Nanobody substitutions against a CYTH domain-containing protein

The target is a CYTH domain-containing protein from a Crocinitomicaceae bacterium.

Target sequence: MEQALDHLEIEHKFLLDNGFDSLKWIESCRALGPLNEKQLLVKDTYYVPGQDQTWIYRHRYDEEIQQLTVKSRGGDTEVRTEINLDLSGDNQDAKISAFLATLHIEEKHEVVKQIHVFDFPDCEVVQYNARCGDRSVSCLEFEAIAARTVHDALSILERYETALGYDSKRRTKINLFDLLVSGVNAGDQP

Starting nanobody, numbered sequentially along the chain: QVQLQESGGGLVQPGGSLRLSCAASGSISSINEMGWYRQAPGKQREQVATIFINGITDYADSVKGRFTISRDNAKNTVYLQMNSLKPEDTAVYYCNAWEYPADYVSPASWGQGTQVTVSS

Predicted complex (target, then binder):
Amino acid sequence: MEQALDHLEIEHKFLLDNGFDSLKWIESCRALGPLNEKQLLVKDTYYVPGQDQTWIYRHRYDEEIQQLTVKSRGGDTEVRTEINLDLSGDNQDAKISAFLATLHIEEKHEVVKQIHVFDFPDCEVVQYNARCGDRSVSCLEFEAIAARTVHDALSILERYETALGYDSKRRTKINLFDLLVSGVNAGDQP
Amino acid sequence: QVQLQESGGGLVQPGGSLRLSCAASGSISSINEMGWYRQAPGKQREQVATIFINGITDYADSVKGRFTISRDNAKNTVYLQMNSLKPEDTAVYYCNAWEYPADYVSPASWGQGTQVTVSS
Repeated sequence: MEQALDHLEIEHKFLLDNGFDSLKWIESCRALGPLNEKQLLVKDTYYVPGQDQTWIYRHRYDEEIQQLTVKSRGGDTEVRTEINLDLSGDNQDAKISAFLATLHIEEKHEVVKQIHVFDFPDCEVVQYNARCGDRSVSCLEFEAIAARTVHDALSILERYETALGYDSKRRTKINLFDLLVSGVNAGDQP
Repeated sequence: QVQLQESGGGLVQPGGSLRLSCAASGSISSINEMGWYRQAPGKQREQVATIFINGITDYADSVKGRFTISRDNAKNTVYLQMNSLKPEDTAVYYCNAWEYPADYVSPASWGQGTQVTVSS
């Protein structure tokens, strides 16, 4: 009966433009009294199945963790299945690439994210700048944590969005991978 | 879009040093990352070093400990100090910049490149 949200990622995402005031944002987040604040450079490799469009795979290796993740694709982008396998040791990118290639999962995209994280007891609030190839996006994400139901998670998100002035802003329903890859033309290198 | 101008390339002997500069102009208020890439003849362009507005840096393994990237935010200029240069560092070095996008998604801006040649 607990674990109703097991394997679910519940978040709201907001696109940022060149009017975004990052200093004011940081001050606002700090004023809410987060438990922890950190800035990271995150490097993710997304592996895209050619035949089964239900799932996308992500390998993350950064200064804190190494994970192989599967996320649901299509459907509800604000309530997604996310299953994380924690990995130890040095970067296993070559092994993971080779392993997934045996399953005919060979299309991959490397995403670099500069993230600024504010941890609260029941919400993770993140601002990031992400790039893949010659494309970039900048986002805010509010992710509910420790909620017992989807309804409780949504109430948590609304509370933080209201506190930070995003309760009336239009959310994007497009996940990060599709934002960076959707509509990408085969571009020439400089 | 921002405009980028590299300078500081040239010919140097192995073990020598060069300092590259890249000045940004135009619509510079939204820059959140600047960096250096290089392309040797017959090779793919590769990242050399990047620096974010908050000071976080990232280096290619082949240059760690020899190259240092820095940024002067007031001048919107990024520098690459290249020490202990090797013949394999010979390439055209390109500066790039990333911005908060005006329209959701934005491409990088690129300079024209500056040649670095390391030979005896």

All structures here are predicted, and each substitution's effect is inferred from the modelled interface rather than measured.

The first mutant is A102L, in CDR3, where the alanine only grazes target D17 and N18. It underperforms the starting design in silico. The leucine packs against target N18, and binder N32 gains a hydrogen bond to target N129, but binder N54 and I56 stop packing on target Q39. The added bulk may shift the nanobody at the expense of CDR2.

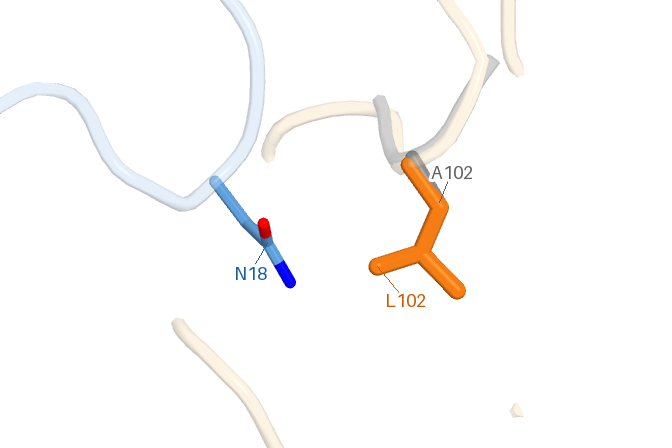
A102L beside target N18, with the old side chain gray, the new one orange and target residues blue. Only one of the repeated predictions is pictured each time, with dashes for its possible hydrogen bonds; a bond that most other predictions lack is treated as absent in the text.

S30D+N54Y+Y100F+S106P touches all three CDRs. Binder S30 brushes target N18, N54 hydrogen-bonds to target Q39, Y100 packs on target N18, F20, N129 and S138, and S106 pairs its backbone with target S136. The mutant underperforms by a wide margin, with no reliable pose. Proline has no amide hydrogen and could break the backbone pairing, though no substitution is isolated.

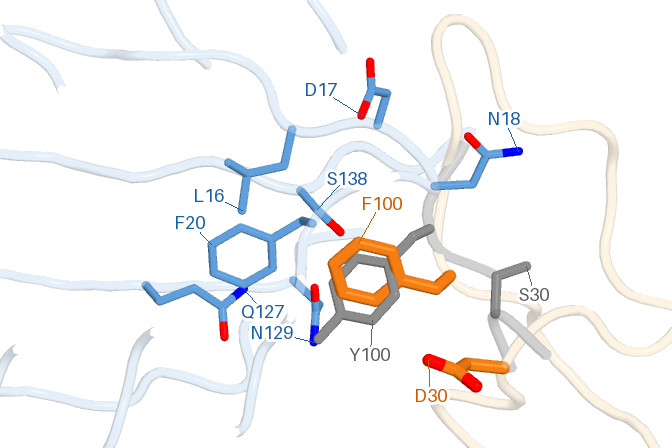
Y100F and S30D, with target residues including N18, F20, N129 and S138.

E33Y replaces a CDR1 glutamate that packs against target R131 and forms a salt bridge with it. On its own it underperforms severely, and the complex is no longer predicted with confidence. Tyrosine is bulkier and uncharged, so the likely cost is the lost charge pair, perhaps with crowding.

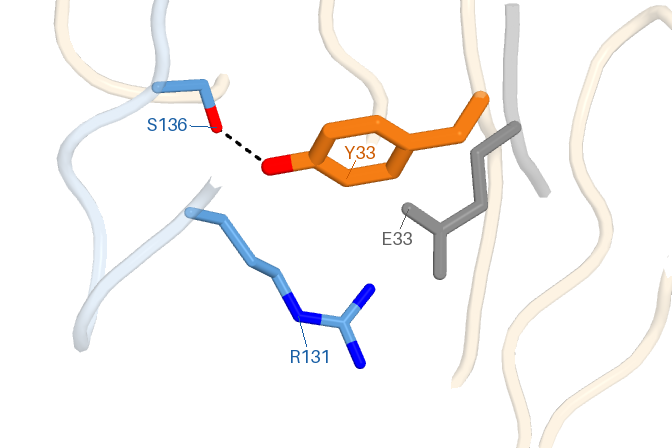
E33Y with target R131 and S136.

In W98E+S106N, the original CDR3 tryptophan lies across target R131, D134, R135 and S136, and the serine bonds to target S136. This mutant also falls far below the starting design, without a dependable pose. Glutamate gives up a broad ring surface and puts negative charge near target D134, but S106N may share the blame.

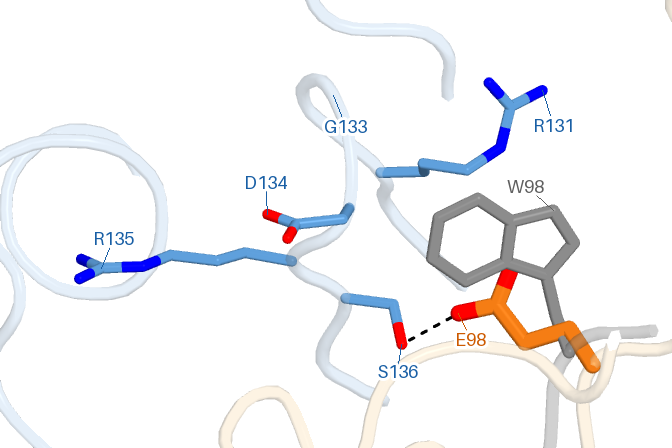
W98E with target R131 and G133 through S136.

N54R changes the CDR2 asparagine that packs on and hydrogen-bonds to target Q39. It performs about the same in silico, so the starting design remains the running best. Arginine keeps the packing without the hydrogen bond, which suggests that the bond is dispensable.

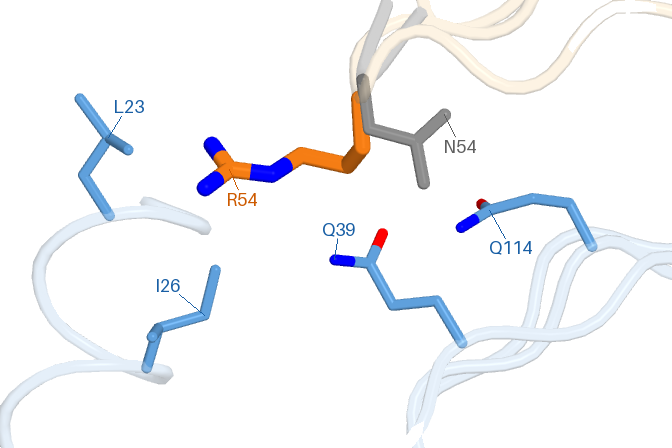
N54R with target L23, I26, Q39 and Q114.

N54S+P107E changes the same neighbor of target Q39, along with a CDR3 proline that has slight contact with target D134. It outperforms the starting design and becomes the running best. Binder S54 only skims target Q39 and Q114, E107 skims target D134, and S106 loses a backbone hydrogen bond to target S136, though the main chains stay paired. These contacts do not explain the gain.

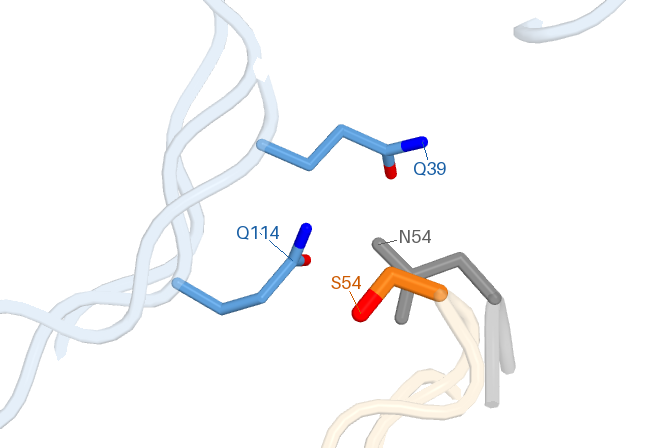
N54S with target Q39 and Q114.

On that background comes I56T+D58N+P101I+S106N. Binder I56 packs on target Q39 and L40, while D58 rests on target L41 and forms a salt bridge with target K43. Binder P101 and S106 make backbone hydrogen bonds with target N18 and S136, respectively. The mutant greatly underperforms the running best, and its placement is uncertain. Losing the charge, trimming the hydrophobic side chain or disturbing CDR3 could each contribute.

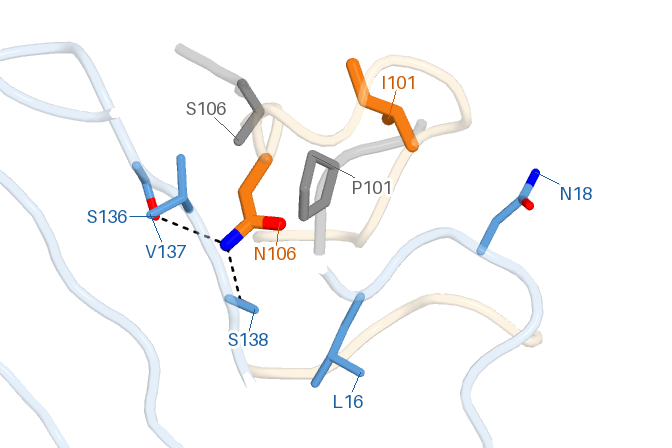
S106N and P101I with target L16, N18 and S136 through S138.

E33R+I56L+P101F+S106H alters the salt bridge to target R131, the packing on target Q39 and L40, and the residues bonded to target N18 and S136. It too underperforms heavily and yields no trustworthy pose. Arginine would set like charges against each other at target R131. Since E33Y alone was so costly, position 33 may be enough to account for this.

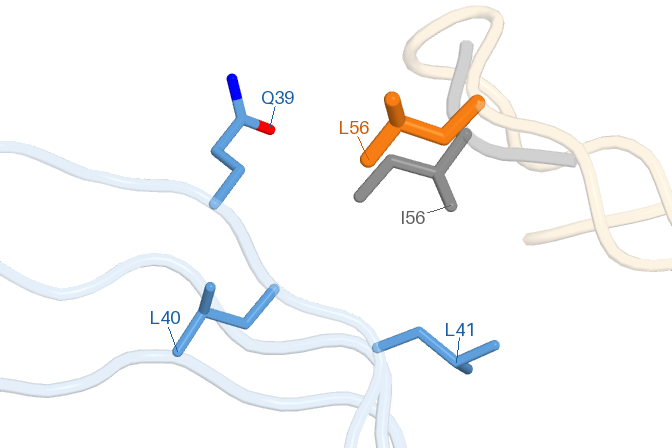
I56L, laid onto the earlier design's pose, with target Q39, L40 and L41.

Next is G55D+W98F+E99P+V105I. Binder G55 has no steady contact, W98 covers target R131 and D134 through S136, E99 grazes target S136, and V105 packs on target R135 and V137. This combination outperforms the running best, and all four substitutions are carried forward. Binder F98 keeps the tryptophan's partners except target R135, and I105 extends to target A186, while D55 and P99 still make little or no contact. Elsewhere, binder S54, Y100 and P101 gain packing on target Q114, D17 and V137, respectively. Proline may stiffen CDR3 while isoleucine fills more space, but their shares cannot be separated.

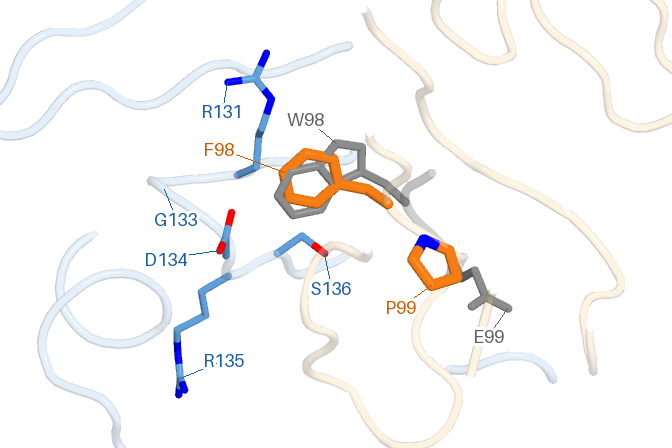
W98F and E99P with target R131 and G133 through S136.

Y100L replaces a ring that now packs on target L16, D17, N18, F20 and S138. The mutant is roughly level in silico and is not kept. Leucine retains only target N18, and binder P101 comes away from target V137 and S138. The contacts do not explain why so much lost packing costs so little.

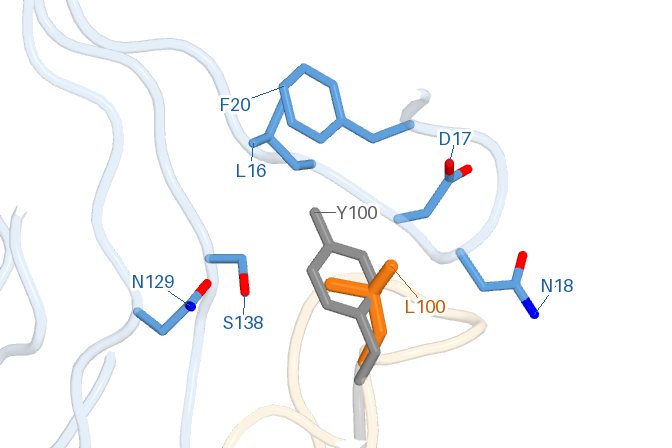
Y100L with target L16 through N18, F20, N129 and S138.

F52L+S54E acts on CDR2, where the phenylalanine packs on target L41, V112 and Q114 and the serine hydrogen-bonds to target Q114. It underperforms the running best. Leucine no longer reaches target V112, and glutamate bonds to target Q39 instead of Q114. Binder I56 and P101 lose target L40 and V137, respectively, although Y104 gains target A186. The ring may fill this largely hydrophobic patch better than leucine, but S54E could also be responsible.

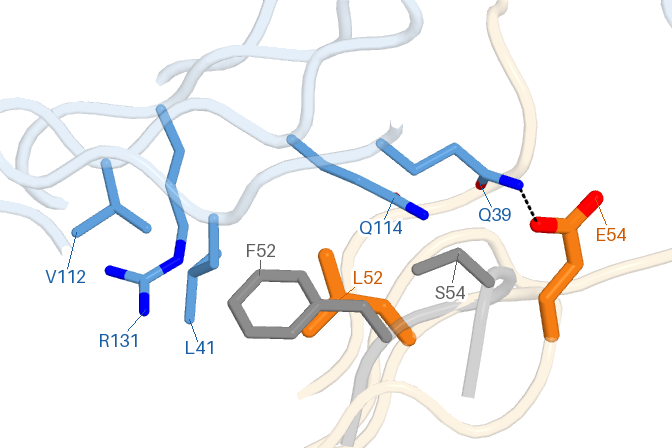
F52L and S54E with target Q39, L41, V112 and Q114.

Y100F removes just the hydroxyl from the ring lying against target L16, D17, N18, F20 and S138. It outperforms the running best and takes its place. Phenylalanine keeps the same partners. The hydroxyl had no evident hydrogen bond to the target, so removing it may spare the cost of burying a polar group. That could also explain why leucine, with less packing but no hydroxyl, broke even. The earlier mutant containing Y100F probably suffered from its other substitutions.

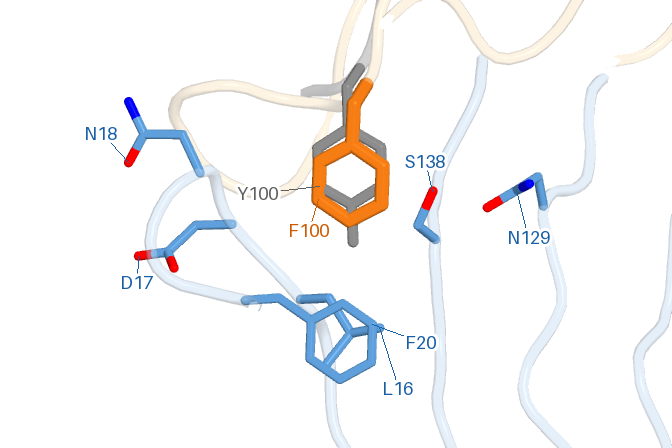
Y100F with target L16 through N18, F20, N129 and S138.

In N32Q+Y104V, the CDR1 asparagine hydrogen-bonds to target N129 and S138, and the CDR3 tyrosine packs on target L15, L16, D17 and A186. In silico, the pair underperforms. Glutamine keeps the bond to target N129 but not S138, and valine reaches only target L15. Binder F52 loses target V112, and S54 trades packing on target Q114 for hydrogen bonding. The longer amide may fit less well, or the smaller valine may cost too much packing.

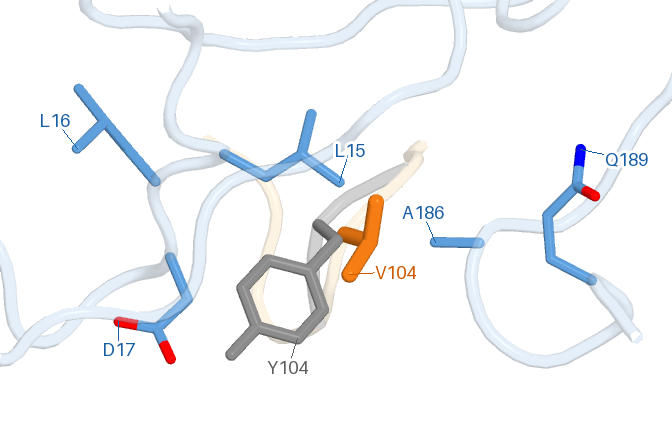
Y104V with target L15, L16, D17 and A186.

F52H+S54T+F98N+Y104S changes the ring on target L41, V112 and Q114, the serine against target Q114, the ring on target R131, D134 and S136, and the tyrosine beside target L15. It underperforms drastically, and no pose can be trusted. Making three aromatic positions smaller or more polar at once probably removes too much nonpolar surface.

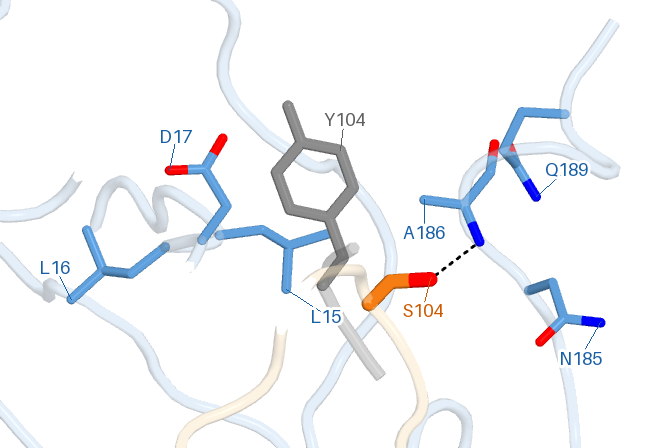
Y104S with target residues including L15, L16, D17 and A186.

F52Y+F98L+F100N+Y104P replaces the binder rings centered on target L41, R131, N18 and L15, in that order. The mutant lands far below the running best, although it still has a predicted pose. Binder Y52 loses target V112, L98 loses target D134, N100 makes no steady contact, and P104 holds only target L15. Binder N32 and P101 also lose target S138 and V137, respectively. New hydrogen bonds from binder S54 to target Q114 and from binder N96 to target R131 apparently cannot offset the thinner packing.

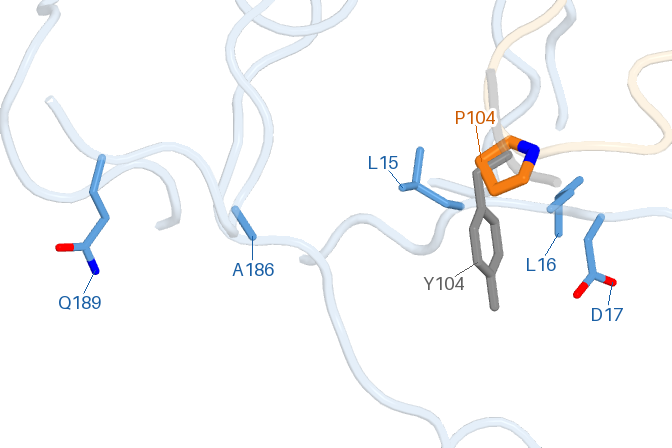
Y104P with target L15, L16, D17 and A186.

Y104Q changes only the tyrosine that lies on target L15, L16, D17 and A186. It about matches the running best and is not carried forward. Glutamine packs on target L15 alone, so the ring's wider contacts seem to add little. In hindsight, this points toward N32Q as the cost in N32Q+Y104V, although valine was not tested alone.

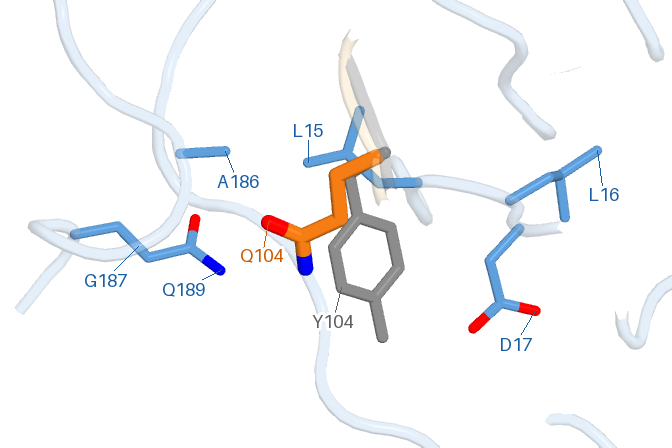
Y104Q with target L15, L16, D17 and A186.

S54R+F100N replaces the serine packed on target Q114 and the ring against target L16, D17, N18, F20 and S138. It underperforms in silico. Arginine hydrogen-bonds to target Q39, and binder I53 gains a backbone bond to target Q114, but N100 only brushes target N18. Binder N32 loses its bond to target S138, and I56 leaves target L40. Arginine at 54 was neutral in the starting design, so the small, polar residue at 100 is the likelier cause.

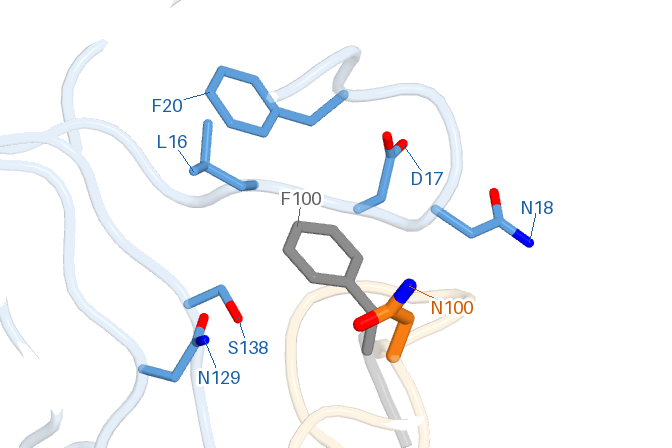
F100N with target L16 through N18, F20, N129 and S138.

The overall best design carries N54S+G55D+W98F+E99P+Y100F+V105I+P107E. It far outperforms the starting design in silico, and its interface is confidently predicted.

Final sequence: QVQLQESGGGLVQPGGSLRLSCAASGSISSINEMGWYRQAPGKQREQVATIFISDITDYADSVKGRFTISRDNAKNTVYLQMNSLKPEDTAVYYCNAFPFPADYISEASWGQGTQVTVSS

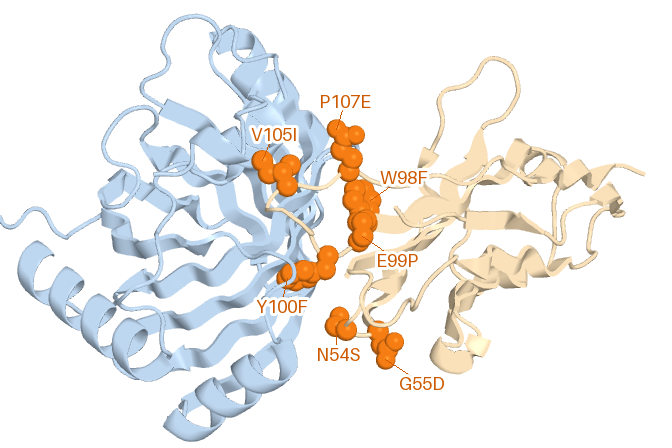
The whole final complex, with the target pale blue, the binder pale orange and side chains that differ from the start as orange spheres.

For this target, the predictions favor nonpolar packing supported by salt bridges and backbone pairing. The clearest preferences, both from single substitutions, are glutamate at binder position 33, opposite target R131, and phenylalanine at 100, against target L16 through N18, F20 and S138. Combined mutants suggest keeping binder F52 and I56 on the patch around target L40, L41 and V112, D58 opposite target K43, and N32 bonded to target N129 and S138. In CDR3, they favor an aromatic ring at 98 beside target R131, and isoleucine at 105 against target V137 and A186.

The best model also pairs the backbones of binder P101, S106 and A108 with target N18, S136 and D134, and binder framework residue W110 bonds to target D134. Every mutant that changed 101 or 106 fared far worse, though always alongside other substitutions. Positions 54 and 104 appear more tolerant, accepting arginine and glutamine, respectively. The predictions disfavor removing the negative charge at 33, placing leucine at 102 or a small polar residue at 100, and stripping several aromatic rings at once.